# Variants of a minibinder against a peptidase M15B domain-containing protein

The target was a peptidase M15B domain-containing protein from Actinomycetota.

Target sequence: MVASGRVVVAVVLLATTTASAWGADARGAQSGSGITTIEALTANAVIPSPPAALLPRATASSPASPPTSTQRTSRSLPRAEFRTDDGRTVVCSGLVPDIGTNGHVPDASMCDLWQAPYRDRADAVVTLTQLNDMYTARFGEPMCLTSGYRTLEEQAALRRRTPQLAAPVGLSNHGWGLAVDFCKETYTGARGAWLRANGPMFDWDNPAWARTGRGGPFEPWHWEYVPGVKALIAAGLE

Starting binder sequence: PKYRLDLTVDPSDPDYVYFDSAEDLEAFLEQEFDVVEDFLGDEDVWAALDDGEKSYLLGLRKVREAGEGVNAPRVRRLN

Structure prediction before any mutation:
Amino acid sequence: MVASGRVVVAVVLLATTTASAWGADARGAQSGSGITTIEALTANAVIPSPPAALLPRATASSPASPPTSTQRTSRSLPRAEFRTDDGRTVVCSGLVPDIGTNGHVPDASMCDLWQAPYRDRADAVVTLTQLNDMYTARFGEPMCLTSGYRTLEEQAALRRRTPQLAAPVGLSNHGWGLAVDFCKETYTGARGAWLRANGPMFDWDNPAWARTGRGGPFEPWHWEYVPGVKALIAAGLE
Amino acid sequence: PKYRLDLTVDPSDPDYVYFDSAEDLEAFLEQEFDVVEDFLGDEDVWAALDDGEKSYLLGLRKVREAGEGVNAPRVRRLN
Repeated sequence: MVASGRVVVAVVLLATTTASAWGADARGAQSGSGITTIEALTANAVIPSPPAALLPRATASSPASPPTSTQRTSRSLPRAEFRTDDGRTVVCSGLVPDIGTNGHVPDASMCDLWQAPYRDRADAVVTLTQLNDMYTARFGEPMCLTSGYRTLEEQAALRRRTPQLAAPVGLSNHGWGLAVDFCKETYTGARGAWLRANGPMFDWDNPAWARTGRGGPFEPWHWEYVPGVKALIAAGLE
Repeated sequence: PKYRLDLTVDPSDPDYVYFDSAEDLEAFLEQEFDVVEDFLGDEDVWAALDDGEKSYLLGLRKVREAGEGVNAPRVRRLN
């Protein structure tokens, strides 16, 4: 059993509903096989639509016009306000006072996402929440996540498990809080087709290098906040 | 690199991926074959893929059908 820990573990953690081989769904509150069925699985209580608190105050704004040529104002981003799957209320200002370094983004620049324990850079969370509200309205439940911000140490561990599939330490946009990985049910089927059609209107995209094998493995689960990544490139940080 | 994987679907547009070790090649294929099954059997998301993505997934299917591993027909050992 030579490859018992190298590929299977990485595939489970990166590409698909990661915890399914470990006796738990790829819920954000992944607790391995000892998950608390109440917290993670109570979200599967028959709640047909998200609470109103999951809708940002600005979600009433139609997503019908991104990108209208000046949609992105560099001065201010809309706020986000929503409830998490573990019952917290998040108020996210979208402000990024300090971008930090790869794998070391300060907490002041971060917001939690709707699915514990994932979080990302505050500006990325505001737009992803808008996309998630539209997704939730369409499909009756939020987009499902398997990853968000990764510290340098987390990226190093991932690289050791999947050296050909994980970005080198310090080079993943997860380390900037600008990326998420979606669960299989979110990036496949009618939901995946919808995501590909609608994500770019909110400045989120499955980047070109993740769409073909010529830049790396095919990663349909890996999505990035495009303005954040472009700003890093312009600053010579990526 | 020590191994070349041939993903070519259209002979006028060769598509090669290179690996430093057999272990890296095998890890890559195990992950990518799972992704292939998710998409080749999914009419909705398949229709939303661009031509490059379709070519890549079809190339992986050709590798799977031809045989897997470092001795497979679409794998070339480089010296």

Every structure and binding effect described here was predicted by computation rather than measured.

## Tyrosine in place of Pro14

With tyrosine in place of Pro14, the binder ranked worse than the starting design, which served as the reference until a variant surpassed it. This loop proline had only grazed target Arg214, and the variant could not be placed reliably. Proline's rigid ring may have helped shape the loop.

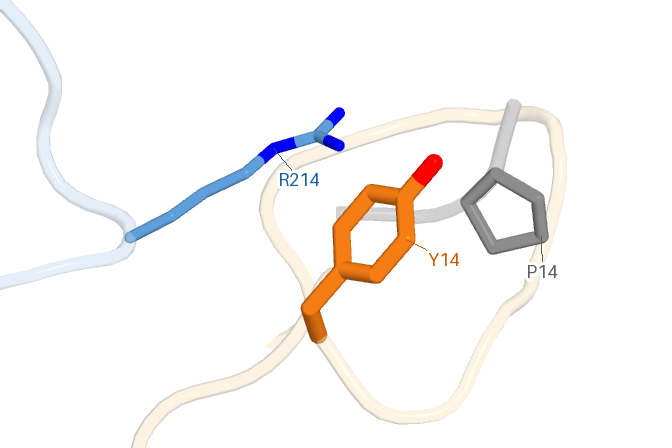
Tyrosine (orange) in place of Pro14 (gray), overlaid on the earlier pose, with target Arg214 (blue). Each close-up shows one of several predicted models, with close polar atoms joined by dashes; the text follows the consensus of the predictions, so the two can differ.

## Phenylalanine in place of Glu30

Phenylalanine in place of Glu30 underperformed in silico. The glutamate, on the binder's first helix, had no stable target contact, and the variant found no dependable pose, so contacts did not explain the decline.

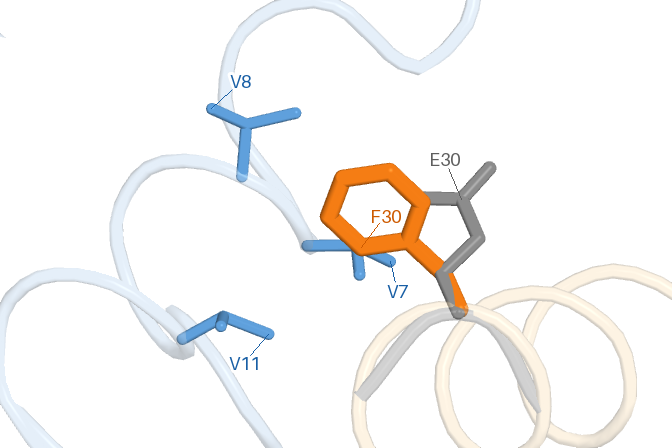
Phenylalanine in place of Glu30, overlaid on the earlier pose, with target Val7, Val8 and Val11.

## Methionine in place of Gln31 and serine in place of Val45

The variant with methionine in place of Gln31 and serine in place of Val45 ranked far better and became the reference. Both original residues had merely brushed the target. In the shifted pose, the first helix's flexible, nonpolar Met31 lay against target Val9 and Pro217, while the second helix's small, polar Ser45 hydrogen-bonded to the backbone of target Gly189. Binder Ala27 and Glu32 also gained packing against target Leu165 and Phe218, respectively. Either change, or both, could have produced the gain.

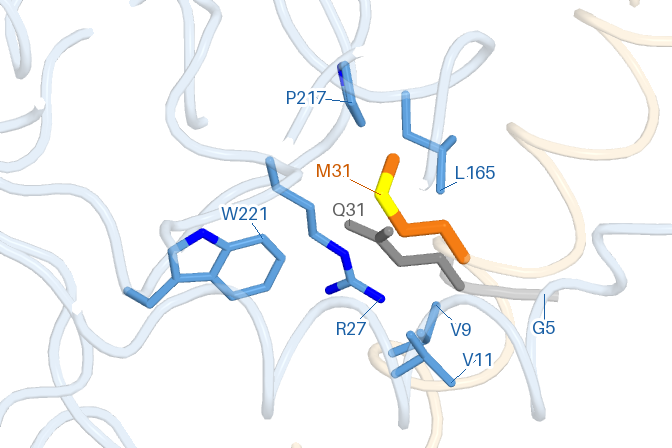
Methionine in place of Gln31, with target residues including Val9, Leu165, Pro217 and Trp221.

## Arginine in place of Glu32 and glutamate in place of Asp42

Arginine in place of Glu32, together with glutamate in place of Asp42, was far inferior by the score. Glu32 had rested against target Pro217 and Phe218 and hydrogen-bonded to the latter's backbone, whereas arginine scarcely reached either. Binder Phe28 and Met31 also lost target Pro217, although Glu42 and Asp24 gained packing against target Gly189 and Gln164, respectively. A loosened first helix was a plausible cause, but neither change was tested alone.

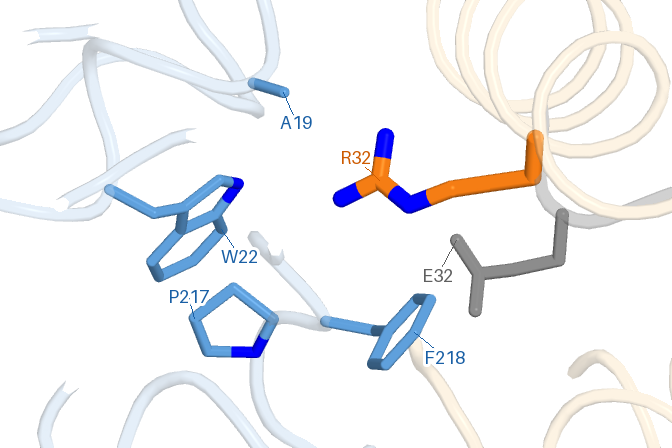
Arginine in place of Glu32, with target residues including Pro217 and Phe218.

## Tyrosine in place of Glu23 and alanine in place of Glu53

By the model, a variant with tyrosine in place of Glu23 and alanine in place of Glu53 was far less likely to bind. Position 23 skimmed target Gln164 with either residue. On the third helix, Ala53 still met target Phe218 but lost the salt bridge to target Arg196 and the contact with Arg211. Binder Ala27 also left target Leu165. The missing charge pair was the likelier cause, though it was not isolated.

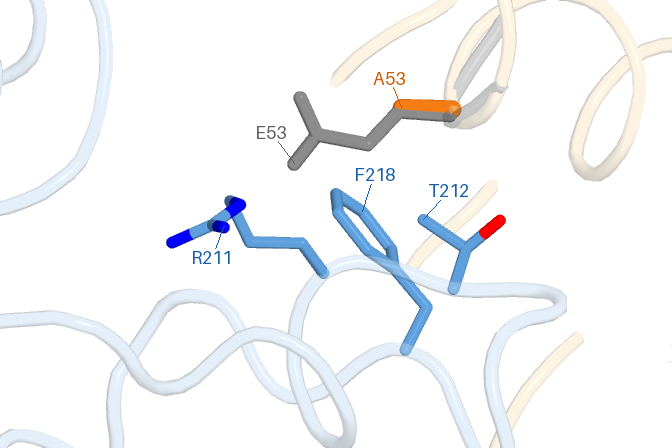
Alanine in place of Glu53, with the earlier binder overlaid on the new pose beside target Arg211, Thr212 and Phe218.

## Histidine in place of Ser45

Histidine in place of Ser45 ranked far worse than the reference. Serine had hydrogen-bonded to the backbone of target Gly189, and no reliable pose emerged with histidine. Since the smaller valine had also allowed a defined pose, the ring was probably too bulky here.

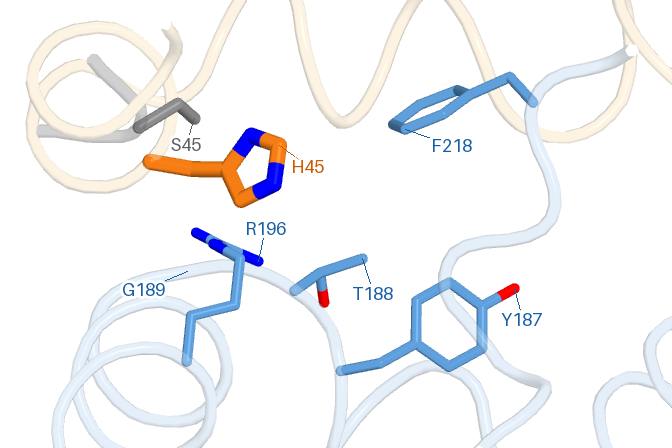
Histidine in place of Ser45, with target residues including Tyr187, Thr188 and Gly189.

## Tyrosine in place of Ala27 and asparagine in place of Asp44

Combining tyrosine in place of Ala27 with asparagine in place of Asp44 gave a variant that was inferior by the score. Tyr27 kept target Leu165 and traded Gln164 for Val12 and Leu13, while Asn44 stayed against target Gly189 and Ala190. Binder Tyr18 reached target Val7, but binder Met31 and Glu32 lost packing against target Pro217 and Phe218, respectively. These losses may have outweighed the new contacts, with neither change clearly responsible.

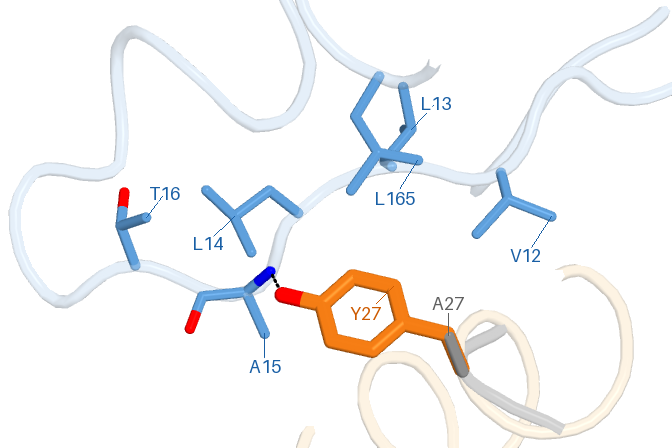
Tyrosine in place of Ala27, with the earlier binder overlaid on the new pose beside target Val12, Leu13 and Leu165.

## Aspartate in place of Met31

Aspartate in place of Met31 underperformed in silico. Methionine had lain against target Val9 and Pro217, whereas aspartate only grazed Val8 and Leu165. Binder Glu32 lost target Pro217 too, although binder Asp13 and Asp15 gained contact with target Arg214. A short, charged side chain probably suited this nonpolar patch poorly.

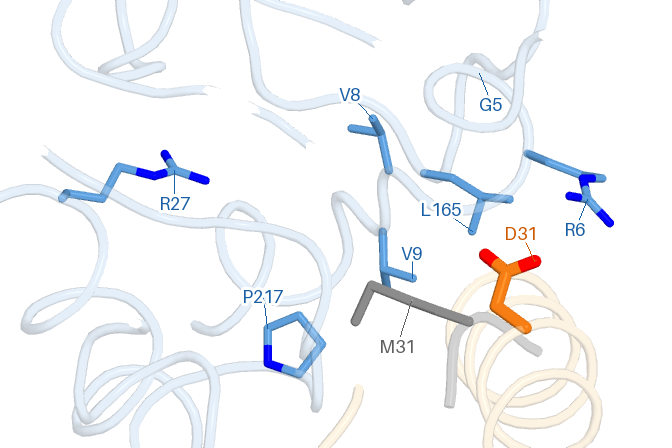
Aspartate in place of Met31, with target residues including Val8, Val9, Leu165 and Pro217.

## Tyrosine in place of Ala48

Tyrosine in place of Ala48 made binding far less likely, by the model. The alanine, on the second helix, had sat against target Ala193, and the variant had no dependable pose. Two facing methyl groups presumably left little room for a ring.

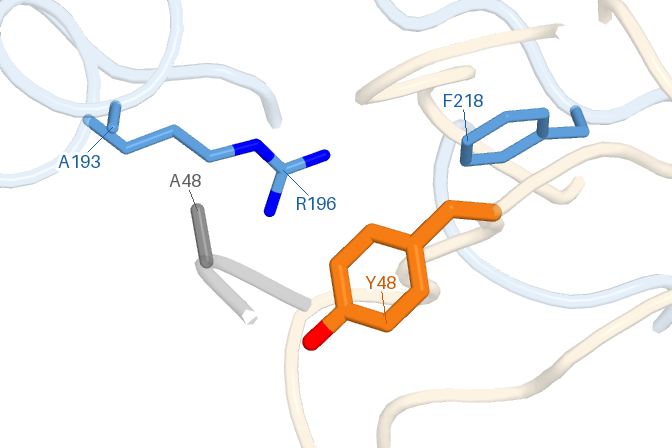
Tyrosine in place of Ala48, overlaid on the earlier pose, with target Ala193, Arg196 and Phe218.

## Aspartate in place of Glu30 and glutamate in place of Leu57

With aspartate in place of Glu30 and glutamate in place of Leu57, the binder ranked far worse and could not be positioned reliably. Glu30 had lacked a steady partner, while Leu57, on the third helix, had touched target Phe218. Charge beside that ring was the more obvious liability, but the change at position 30 could have contributed.

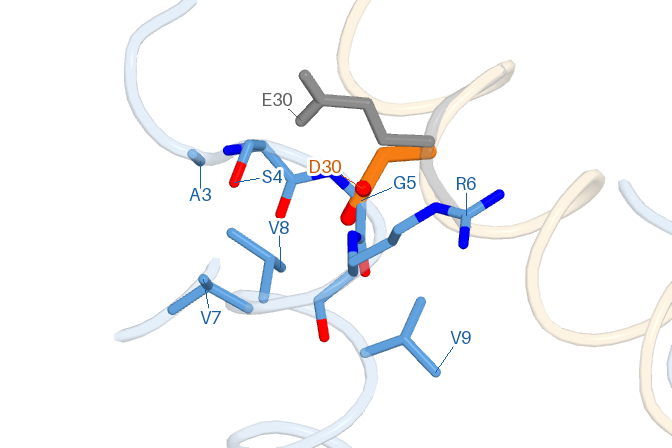
Aspartate in place of Glu30, overlaid on the earlier pose, with target Ala3 through Val9.

## Phenylalanine in place of Asp15

Phenylalanine in place of Asp15 outperformed the reference in silico and was carried forward. The loop aspartate had made no lasting contact, whereas phenylalanine settled against target Gly213 and Arg214. As the pose shifted, binder Asp13 formed a salt bridge with that arginine, and binder Glu32 lost packing against target Phe218. The gain probably came from a better-anchored loop.

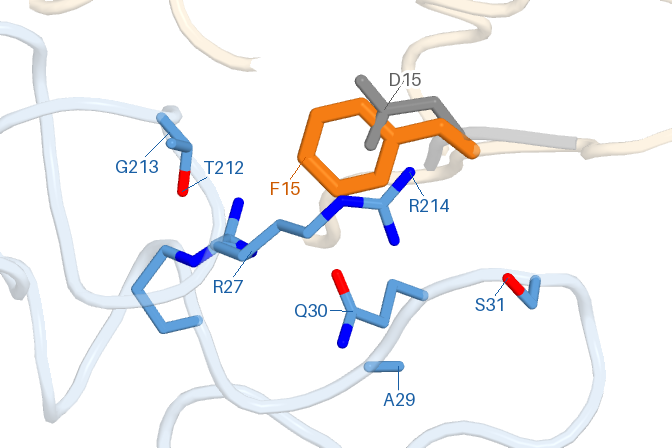
Phenylalanine in place of Asp15, with the earlier binder overlaid on the new pose beside target Thr212, Gly213 and Arg214.

## Tryptophan in place of Val35

Tryptophan in place of Val35 was far inferior to the new reference by the score. The valine, on the first helix, had nestled among target Phe218, Pro220 and Trp221. The variant had no credible pose, suggesting that this site could not hold a large indole ring.

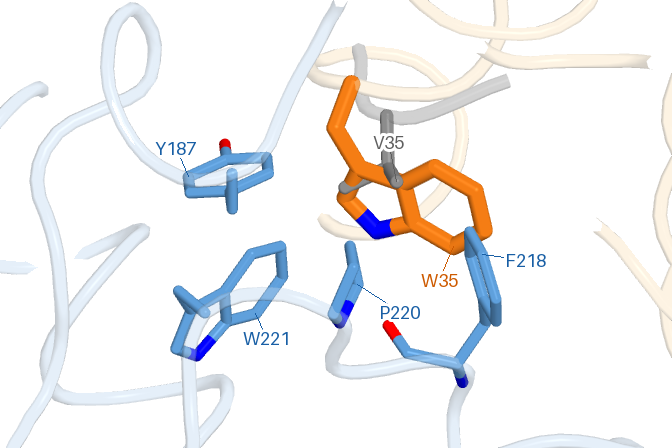
Tryptophan in place of Val35, overlaid on the earlier pose, with target Tyr187, Phe218, Pro220 and Trp221.

## Methionine in place of Val36

The variant with methionine in place of Val36 was more likely to bind, by the model, and became the reference. Neither residue steadily touched the target, but the pose shifted and binder Glu32 regained packing against target Phe218. The benefit seemed indirect, perhaps arising from how the first helix was seated.

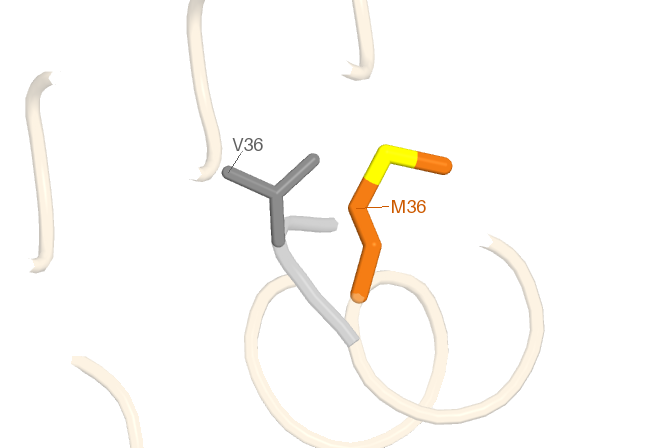
Methionine in place of Val36, with no target residue near enough to be drawn.

## Glutamine in place of Phe15 and tyrosine in place of Ala27

Glutamine in place of Phe15, paired with tyrosine in place of Ala27, ranked about level with the reference, and neither was kept. Gln15 still lay against target Arg214 and exchanged contact with Gly213 for a hydrogen bond to the Thr212 backbone. Tyr27 retained target Leu165. The backbone of binder Pro14 gained a hydrogen bond to target Arg214, while binder Met31 lost target Trp221. The changes may have been individually neutral or may have offset each other.

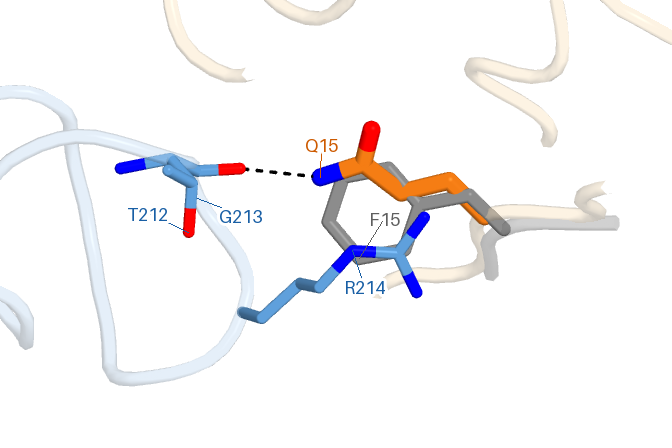
Glutamine in place of Phe15, with the earlier binder overlaid on the new pose beside target Thr212, Gly213 and Arg214.

## Lysine in place of Leu57

Lysine in place of Leu57 underperformed by a wide margin in silico. Leucine had offered target Phe218 a hydrophobic surface, and lysine gave no reliable pose. Together with the earlier glutamate variant, this suggested that charge of either sign was poorly tolerated here.

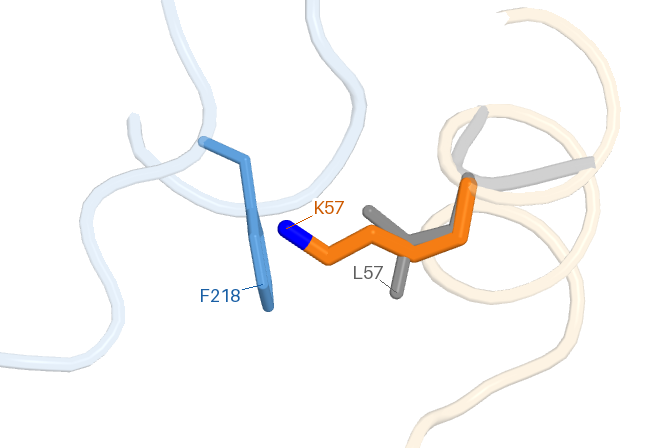
Lysine in place of Leu57, overlaid on the earlier pose, with target Phe218.

## Isoleucine in place of Phe15

By the score, isoleucine in place of Phe15 was comparable to the reference, which stayed unchanged. Isoleucine kept target Arg214 but not Gly213, and the backbone of binder Pro14 gained a hydrogen bond to that arginine. An aromatic ring therefore appeared unnecessary at this position.

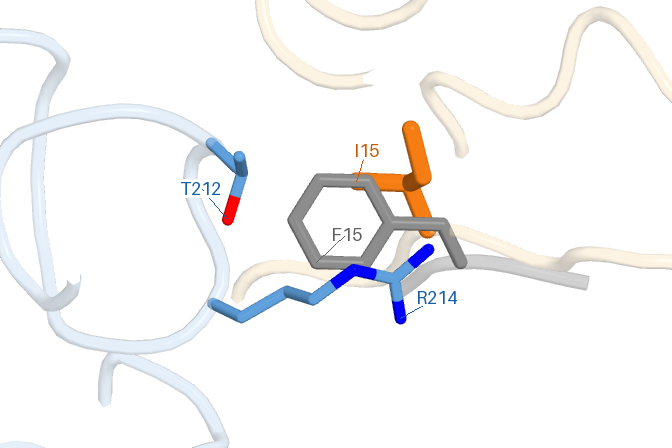
Isoleucine in place of Phe15, with the earlier binder overlaid on the new pose beside target Thr212 and Arg214.

## Proline in place of Asp50

Proline in place of Asp50 ranked far worse. The loop aspartate had formed a salt bridge with target Arg211, whereas proline made no steady contact. Binder Glu53 also lost its salt bridge to target Arg196, and binder Asp44 left target Ala190. Besides removing a charge, proline may have distorted the link between the second and third helices.

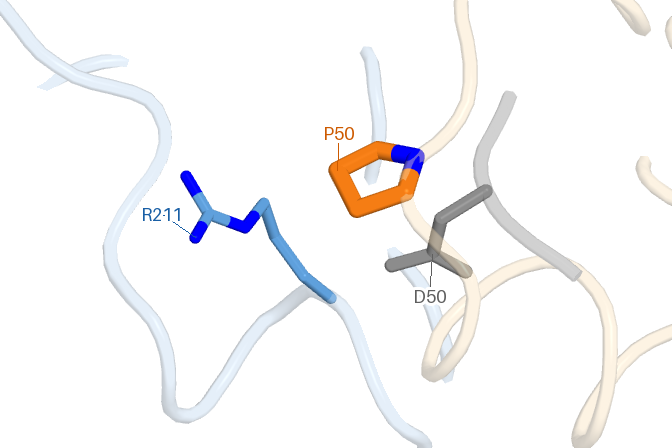
Proline in place of Asp50, with target Arg211.

## Tyrosine in place of Phe28

Tyrosine in place of Phe28 was about as likely to bind as the reference, by the model, and was not retained. Either ring rested on target Pro217 despite a shift in pose, so the added hydroxyl seemed to matter little.

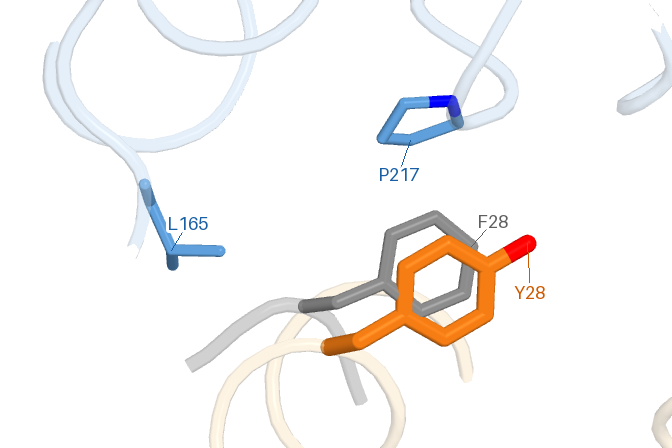
Tyrosine in place of Phe28, with target Leu165 and Pro217.

## The final design and what the predictions favored

The best design carried phenylalanine in place of Asp15, methionine in place of both Gln31 and Val36, and serine in place of Val45. It ranked far better than the start, and its interface was predicted with confidence.

Final binder sequence: PKYRLDLTVDPSDPFYVYFDSAEDLEAFLEMEFDVMEDFLGDEDSWAALDDGEKSYLLGLRKVREAGEGVNAPRVRRLN

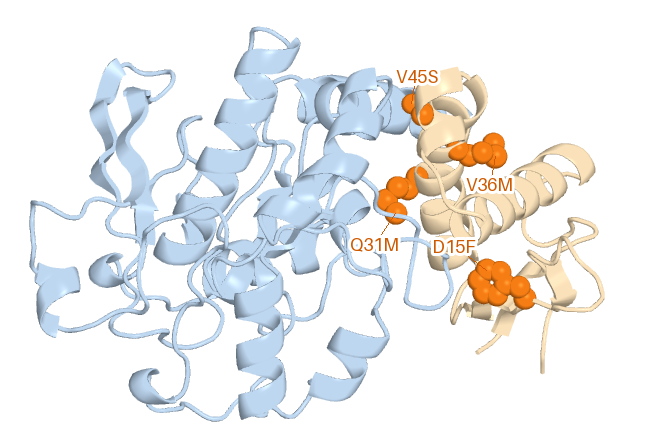
The final complex, with the target pale blue, the binder pale orange and the side chains that differ from the start as orange spheres.

The predictions favored a largely nonpolar binder face against target Pro217, Phe218, Pro220 and Trp221. On the binder, this meant an aromatic ring at position 28, methionine at 31, compact valine at 35 and leucine at 57, alongside Phe39 and Tyr56, which were never varied. Small side chains were favored at binder positions 45 and 48, facing target Gly189 and Ala193. Binder position 15 suited an uncharged side chain able to lie along target Arg214, and methionine at 36 appeared to help indirectly.

Around this face, the favored design paired binder Asp13, Asp38, Asp50 and Glu53 with target Arg214, Lys184, Arg211 and Arg196, respectively. Binder Glu32, Asp42 and Ser45 added hydrogen bonds to the target backbone.

The predictions disfavored bulky rings at binder positions 14, 30, 35, 45 and 48, aspartate at 31, charge at 57 and proline at 50. On the less certain evidence of paired changes, they also disfavored giving up the glutamates at 32 and 53.